# Recognizing a KTSC domain: an open strand beside a helix

A protein surface that combines an exposed strand edge, a partly nonpolar helix and charged loops asks several things of a partner at once. Backbone groups need hydrogen bonds, hydrocarbon needs cover, and charges need either water or a suitable neighbor. A KTSC domain-containing protein from Pseudomonadota presents such a surface, here to an 85-residue minibinder. All structures and changes in binding described below are predictions, and none has been measured.

Target sequence: MKRRRVDSTNITSIGYDERTKILEIEFNSGSTYQYNNVPVSEYIKLINADSVGKHFHQNIKNNYGFKKL

Starting binder: DNEENSVQIDARRKGNRIDLAVRIGGNVVFLRVLVSKDMSDEDIEREVERKLKEVEKYASPEALEFLRRFFRELYREARKNLRKQ

Predicted structure:
């Protein structure tokens, strides 16, 4: 059992806008971030990830431009 | 495309269930995607068509094309991940 991560991933929901290609991530803290130019395939992978937080950290956080809302 | 016809999706997954809120032109359709590792490709296509029927009255042809591909890929990726367990 991997017990290095607690519920510190903190992601409540993930949204996607087809027209703008913006991935929106709402964290449990209430903070919301928008990631630019994210292909829909990446959104689908994030939805299905065993750990949404780990997948986000490894594949999205540092690979796409973003802004905090 | 104009903003009125764009598709916005919110998703939340718990195990083999994915809850979607699909927003199209001021309308919101709530969909439940249930996946098993044993679904055939034909089962997936049947479920994709079922989901498309839920949204078709609100969606332009372009939005339907996007949603068909989105649902198909979603089911296939979910099945793939269940098969890895």
């Amino acid at each position: 059992m991997k017990r290095r991560r607690v519920d510190s991933t903190n992601i409540t929901s993930i949204g996607y806008d087809e027209r703008t290609k913006i991935l929106e991530i709402e964290f449990n803290s209430g903070s919301t971030y928008q990631y630019n130019n994210v292909p829909v395939s990446e959104y689908i992978k994030l939805i299905n990830a065993d750990s949404v937080g780990k997948h986000f950290h490894q594949n999205i956080k540092n690979n796409y431009g973003f802004k905090k809302l | 495309d104009n903003e009125e016809n764009s598709v916005q999706i919110d998703a939340r997954r718990k195990g083999n269930r994915i809850d979607l809120a699909v927003r199209i032109g001021g309308n919101v359709v709530f969909l439940r995607v249930l996946v098993s590792k044993d679904m055939s490709d034909e089962d997936i296509e049947r479920e994709v068509e079922r989901k498309l029927k839920e949204v078709e009255k609100y969606a332009s042809p372009e939005a339907l094309e996007f949603l068909r591909r989105f649902f198909r890929e979603l089911y296939r990726e979910a099945r793939k991940n269940l098969r890895k367990q």

In the starting model, the binder's first strand and the loop before it run alongside the target's strand, with binder V7, I9 and A11 forming backbone hydrogen bonds to target E18, Y16 and I14. The binder's second helix lays F66, F70, E73, L74 and E77 along the target helix, which displays V40, Y43, I44, I47 and N48. Each mutant is made from the best design so far and compared with it.

## R13L

From what the model says, R13L likely diminishes binding. Binder R13, on the first strand, rests against target I47 and N48 and hydrogen-bonds to the backbone of I47 and A49, where the target helix ends. Leucine keeps the I47 contact and reaches V52, but its side chain cannot donate hydrogen bonds. Nonpolar contact appears to be a poor exchange for them, and R13 stays.

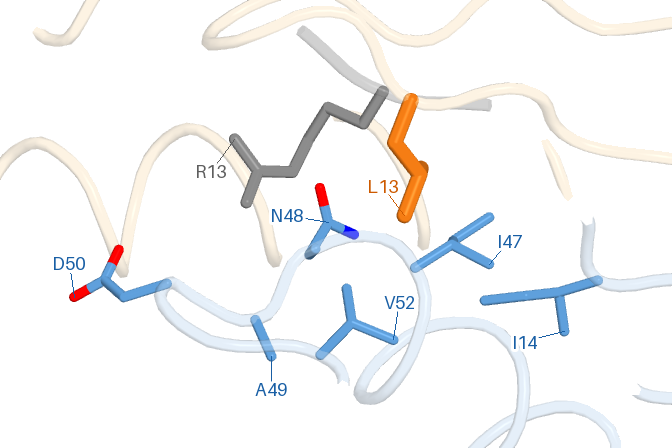
R13L near target I47, N48, A49 and V52, with the old side chain in gray, the new one in orange and target residues in blue. These views use one predicted model apiece and draw its polar contacts as dashes; a bond that most other predictions lack is treated as absent in the text.

## E73H

When introduced into this binder, E73H is predicted to impair binding. Glutamate 73, on the binder's second helix, lies against target I44. Histidine retains that contact and adds S41, while binder E77 loses touch with target K45. The loss of negative charge or the disturbance to E77 may outweigh the added contact. The edit is dropped.

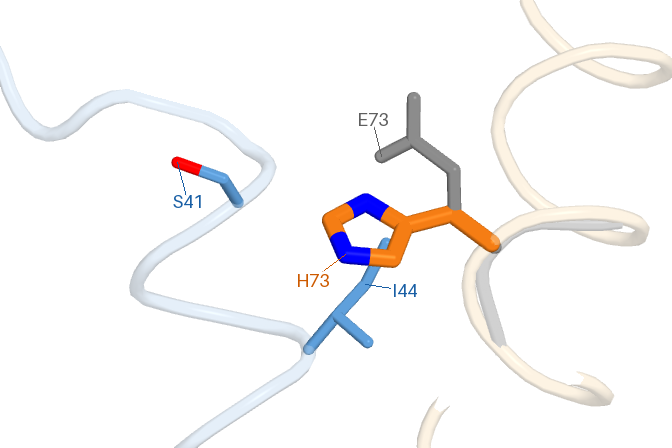
E73H beside target S41 and I44.

## N5D

The binder bearing N5D is expected to engage the target about as tightly as the best design so far. Neither asparagine nor aspartate makes a lasting target contact from this position in the binder's N-terminal loop, so the new charge presumably faces water. N5 is retained.

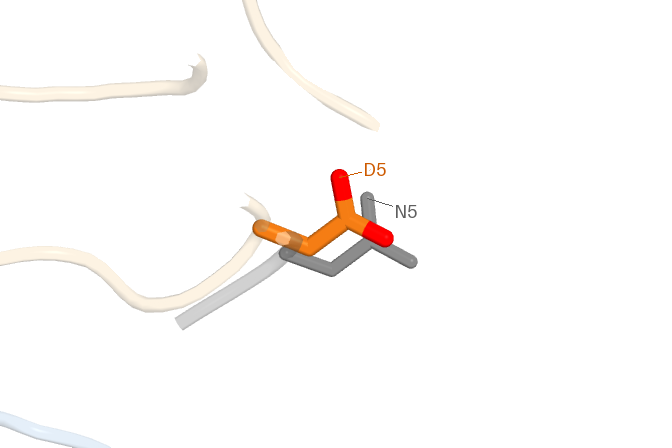
N5D, with no target residue close enough to be drawn.

## R13Y

For R13Y, the model indicates severely impaired binding. The mutant has no reliable placement on the target, so its contacts cannot be described. A rigid aromatic ring is probably unable to reproduce arginine's flexible reach to the backbone of target I47 and A49. Arginine again stays.

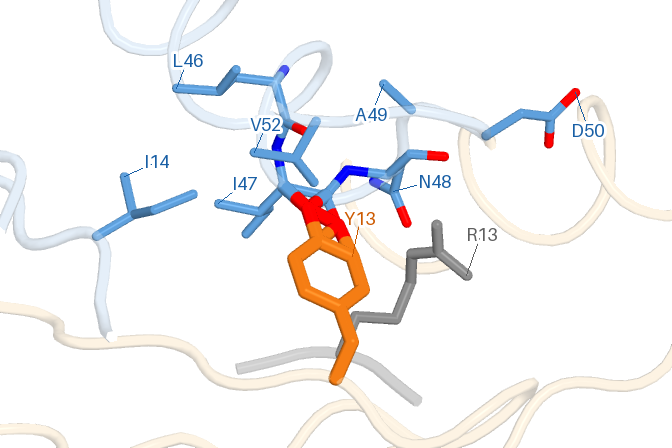
R13Y near target I47, N48, A49 and D50.

## E73K

With E73K, the complex is predicted to form far less readily. Lysine lies against target I44 just as glutamate does, so the contacts do not explain the loss. Charge might: the edit puts a cation next to a helix that already carries target K45. It is not kept.

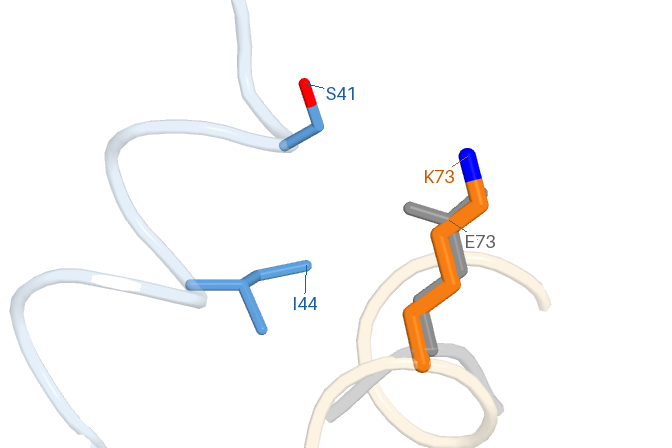
E73K alongside target S41 and I44.

## N2Q and A78S

With N2Q and A78S in place, the modelled binder plausibly binds about the same. Binder position 2, in the N-terminal loop, stays free of the target. On the second helix, A78 only grazes target N48, whereas serine hydrogen-bonds to it; meanwhile binder E77 loses its contact with target K45. A new hydrogen bond need not be a net gain, since its partners must give up bonds to water. Neither edit is carried forward.

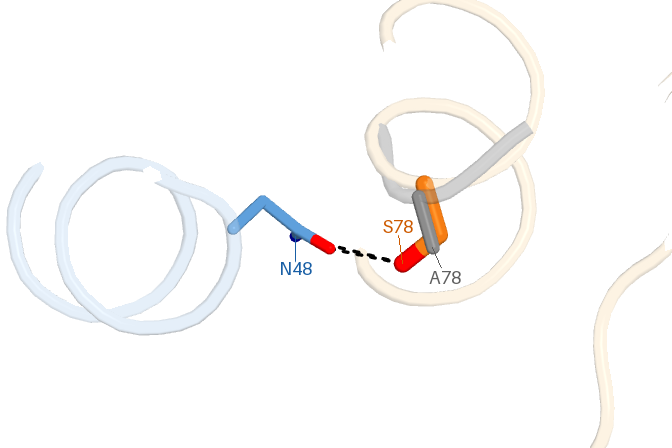
A78S next to target N48.

## F70Y

According to the model, F70Y likely weakens binding greatly. Binder F70, on the second helix, sits against target V40, Y43 and I44, and with tyrosine there the complex has no dependable arrangement. The added hydroxyl probably finds too little room, or no polar partner, in this largely nonpolar patch. F70 remains.

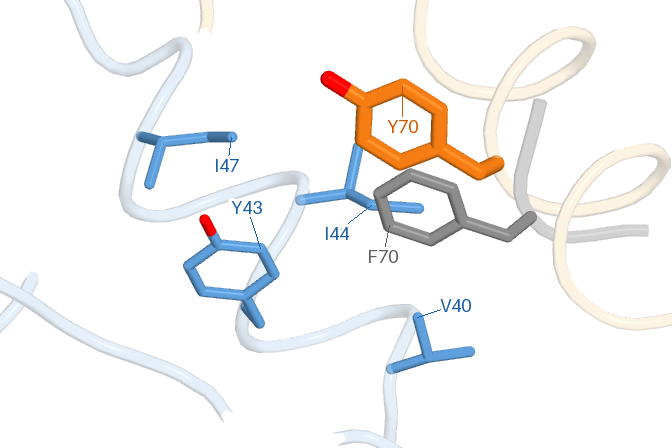
F70Y facing target V40, Y43, I44 and I47.

## E3L and R12G

Introduced together, E3L and R12G are predicted to improve binding. In the binder's N-terminal loop, E3 brushes target R19, while leucine makes no persistent contact. On the first strand, R12 hydrogen-bonds to the backbone of target T12; glycine gives this up and lies just within reach of target R4.

The interface shifts around them. Binder D10 now meets target R3 and R4, forming a salt bridge with R4. Binder A11 loses its backbone pairing with target I14, and binder R13 and I18 lose, respectively, a hydrogen bond and a nonpolar contact with target I47. Removing a long cation may let R4 approach D10, although neither edit is tested alone and the credit cannot be divided. This mutant becomes the best design so far.

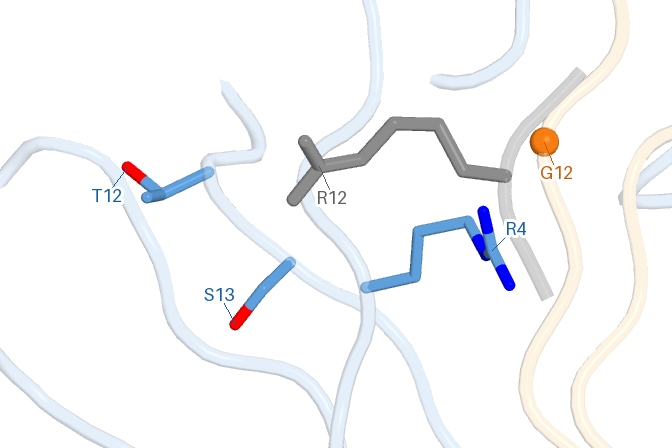
R12G near target R4, T12 and S13.

## E73L

The binder bearing E73L is computed to engage the target far less tightly than the best design so far. Leucine still touches target I44 and would seem a natural partner for it. Yet histidine, lysine and leucine all keep this contact and all fare worse than glutamate. Their shared lack of negative charge is a plausible cause, though E73 shows no salt bridge with the target. Glutamate is kept.

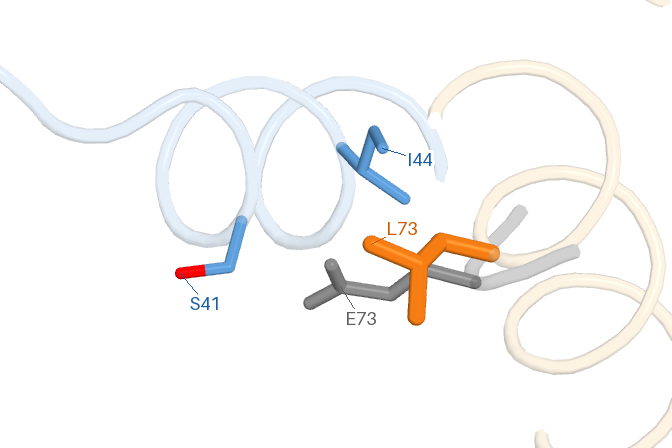
E73L close to target S41 and I44.

## F30D

The model's result for F30D is improved binding. Phenylalanine 30, on the binder's third strand, has no sustained contact with the target, and aspartate only skims target R4. A small polar group may suit the surroundings of that arginine better than a bulky ring, but so light a contact does not establish the reason. F30D joins E3L and R12G in the best design so far.

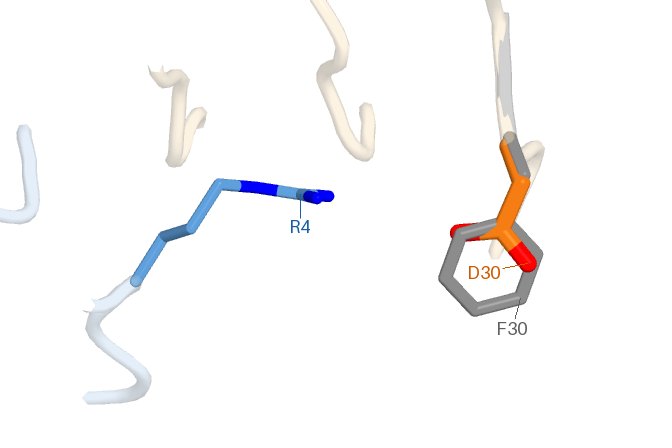
F30D beside target R4.

## A21E

Upon the edit A21E, the modelled complex forms much less readily. At this position on the binder's second strand, alanine and glutamate both make only marginal contact with target R4, and no salt bridge appears. Instead, binder R23 comes close to the like charge of target K2. That repulsion, or crowding by the longer side chain, may account for the loss. A21 stays.

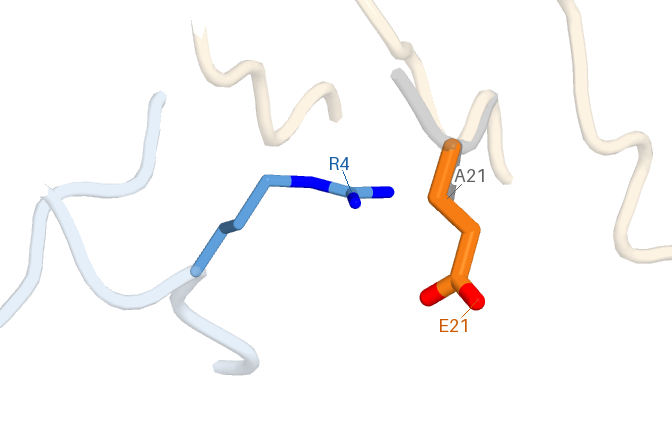
A21E near target R4.

## D30N

With D30N in place, predicted binding is about unchanged. Asparagine grazes target R4 as aspartate does, with a similar shape but no charge. This suggests that the benefit at binder position 30 comes from losing the ring or gaining a small polar group, rather than from charge attraction. D30 is retained.

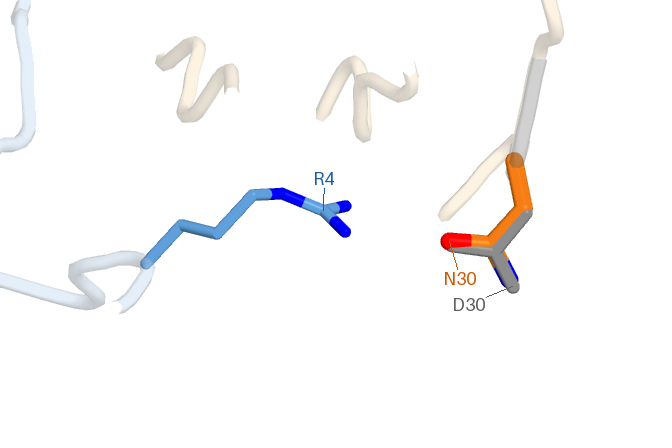
D30N next to target R4.

## Q8L and R13S

From what the model says, Q8L with R13S likely diminishes binding sharply. Both lie on the binder's first strand. Q8 rests against target D17 and hydrogen-bonds to it, and R13 by now bonds to the backbone of target N48 and A49. Leucine cannot offer the former interaction, and serine is probably too short for the latter. The model cannot place this mutant with any certainty, and the blame cannot be assigned to either edit. Both are discarded.

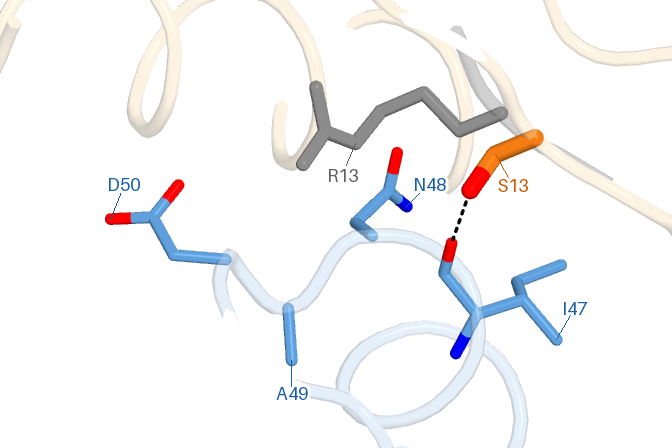
R13S near target I47, N48, A49 and D50.

## F66Y

Placed in this binder, F66Y is expected to impair binding greatly. On the binder's second helix, phenylalanine and tyrosine both lie against target E18 and V40, so the contacts offer no clear explanation. The hydroxyl gains no hydrogen bond to the target and may be costly to shield from water. F66 is kept.

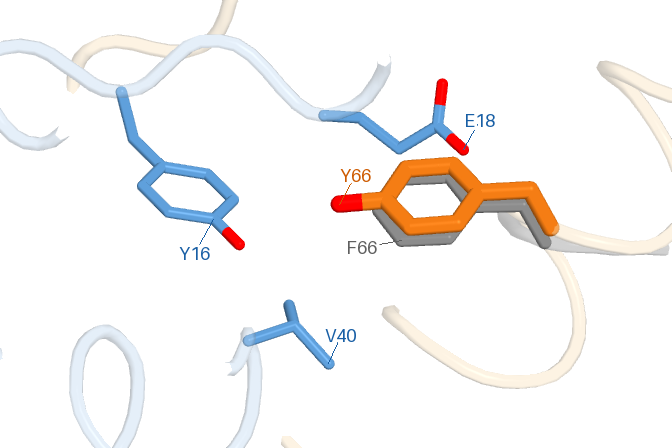
F66Y beside target Y16, E18 and V40.

## G12W and F70L

The binder bearing G12W and F70L is predicted to hold the target far less tightly than the best design so far, and no trustworthy bound structure emerges. Tryptophan adds great bulk to the binder's first strand near target R4, while leucine offers less surface than F70 to target V40, Y43 and I44. Either change could be responsible, and neither is adopted.

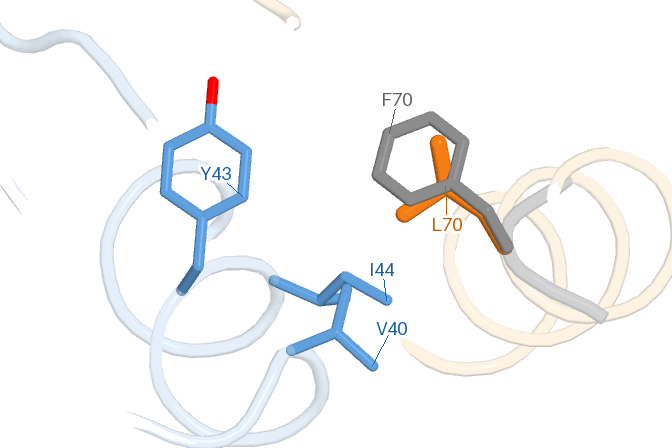
F70L facing target V40, Y43 and I44.

## L74F

For L74F, the model reports heavily impaired binding. Leucine 74, on the binder's second helix, meets target I47. Phenylalanine spreads across target I44, I47 and N48, but binder R13 no longer rests against N48. Touching more residues does not ensure a better fit, and the ring probably crowds its neighbors. L74 stays.

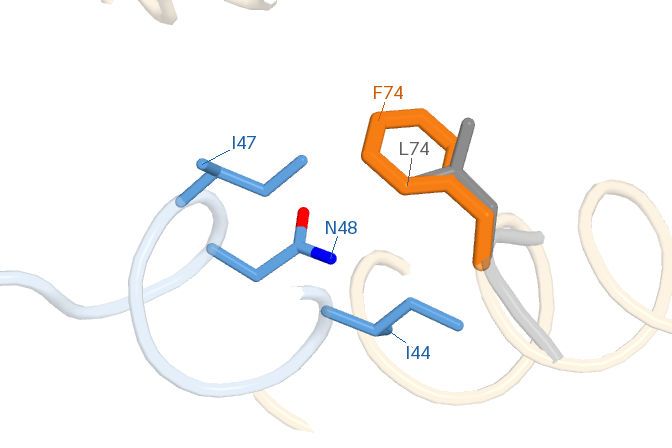
L74F against target I44, I47 and N48.

## N2Q

With N2Q alone, the complex is predicted to form about as readily. Neither amide side chain settles against the target from the binder's N-terminal loop, so an extra methylene has little to affect. The edit is not carried forward.

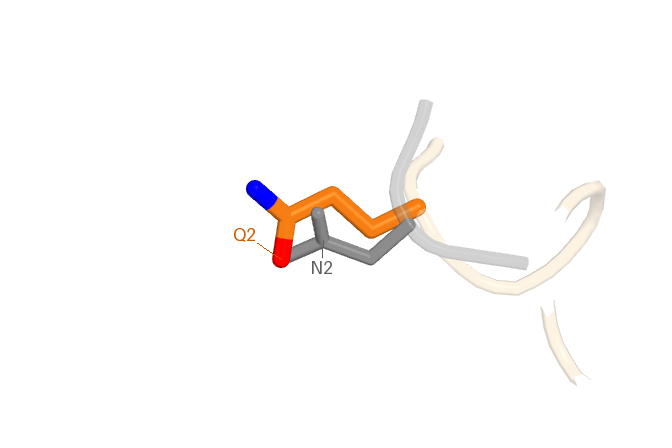
N2Q, with no target residue near enough to be shown.

## R23K and L74V

With R23K and L74V in place, the modelled binder plausibly binds far worse. On the binder's second strand, R23 lies against target K2, a contact that lysine loses. On the second helix, valine touches target I44 instead of I47. Binder A11 regains its backbone pairing with target I14, evidently without compensating. Leaving I47 less well covered may be costly, but the effects of the two edits cannot be separated. Both are dropped.

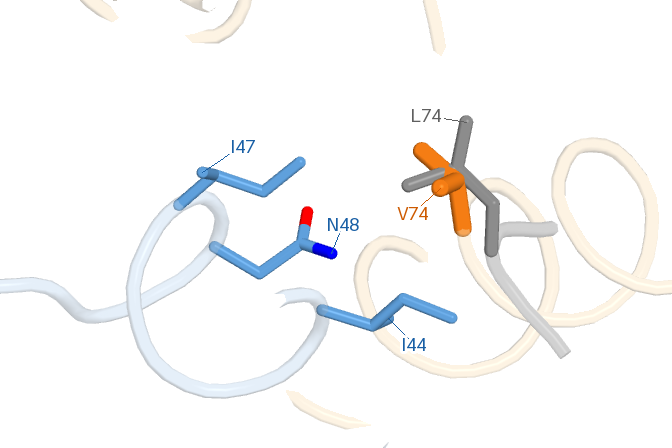
L74V near target I44, I47 and N48.

## The resulting design

The best design overall carries E3L, R12G and F30D. It is predicted to bind far better than the starting binder, and its interface is modelled with confidence.

Final binder: DNLENSVQIDAGRKGNRIDLAVRIGGNVVDLRVLVSKDMSDEDIEREVERKLKEVEKYASPEALEFLRRFFRELYREARKNLRKQ

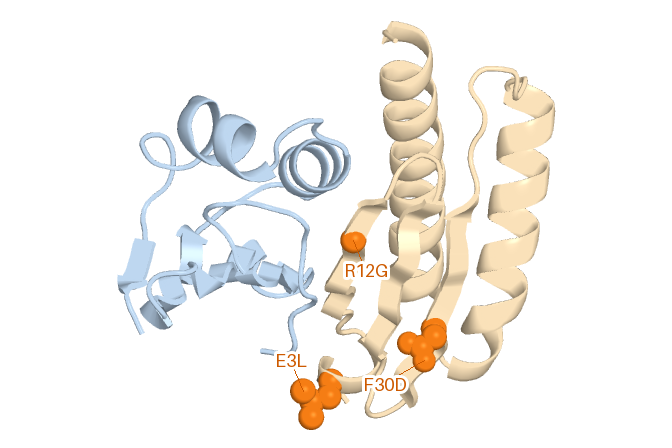
The final complex, with the target in pale blue, the binder in pale orange and side chains that differ from the start as orange spheres.

## What this target asks of a binder

The predictions favor a strand laid along the target's edge, with binder V7 and I9 pairing through their backbones with target E18 and Y16, and binder Q8 bonding to target D17. At binder position 13 they favor arginine, whose long hydrogen-bonding side chain reaches the backbone beyond the target helix.

Against that helix, the preferred binder residues are phenylalanine at 66 and 70 and leucine at 74, covering target V40, Y43, I44 and I47. Added hydroxyls on those rings, or a ring at 74, are best avoided. Position 73 favors glutamate over the neutral and positive replacements tried, despite its nonpolar neighbor.

Near target R4, the favored arrangement has binder D10 forming a salt bridge, with small side chains around it: glycine at 12, supported only in combination with E3L, alanine at 21, and aspartate or asparagine at 30. Adding acid indiscriminately is not favored, as A21E shows. The conservative edits at binder positions 2 and 5, away from the target, leave predicted binding essentially unchanged.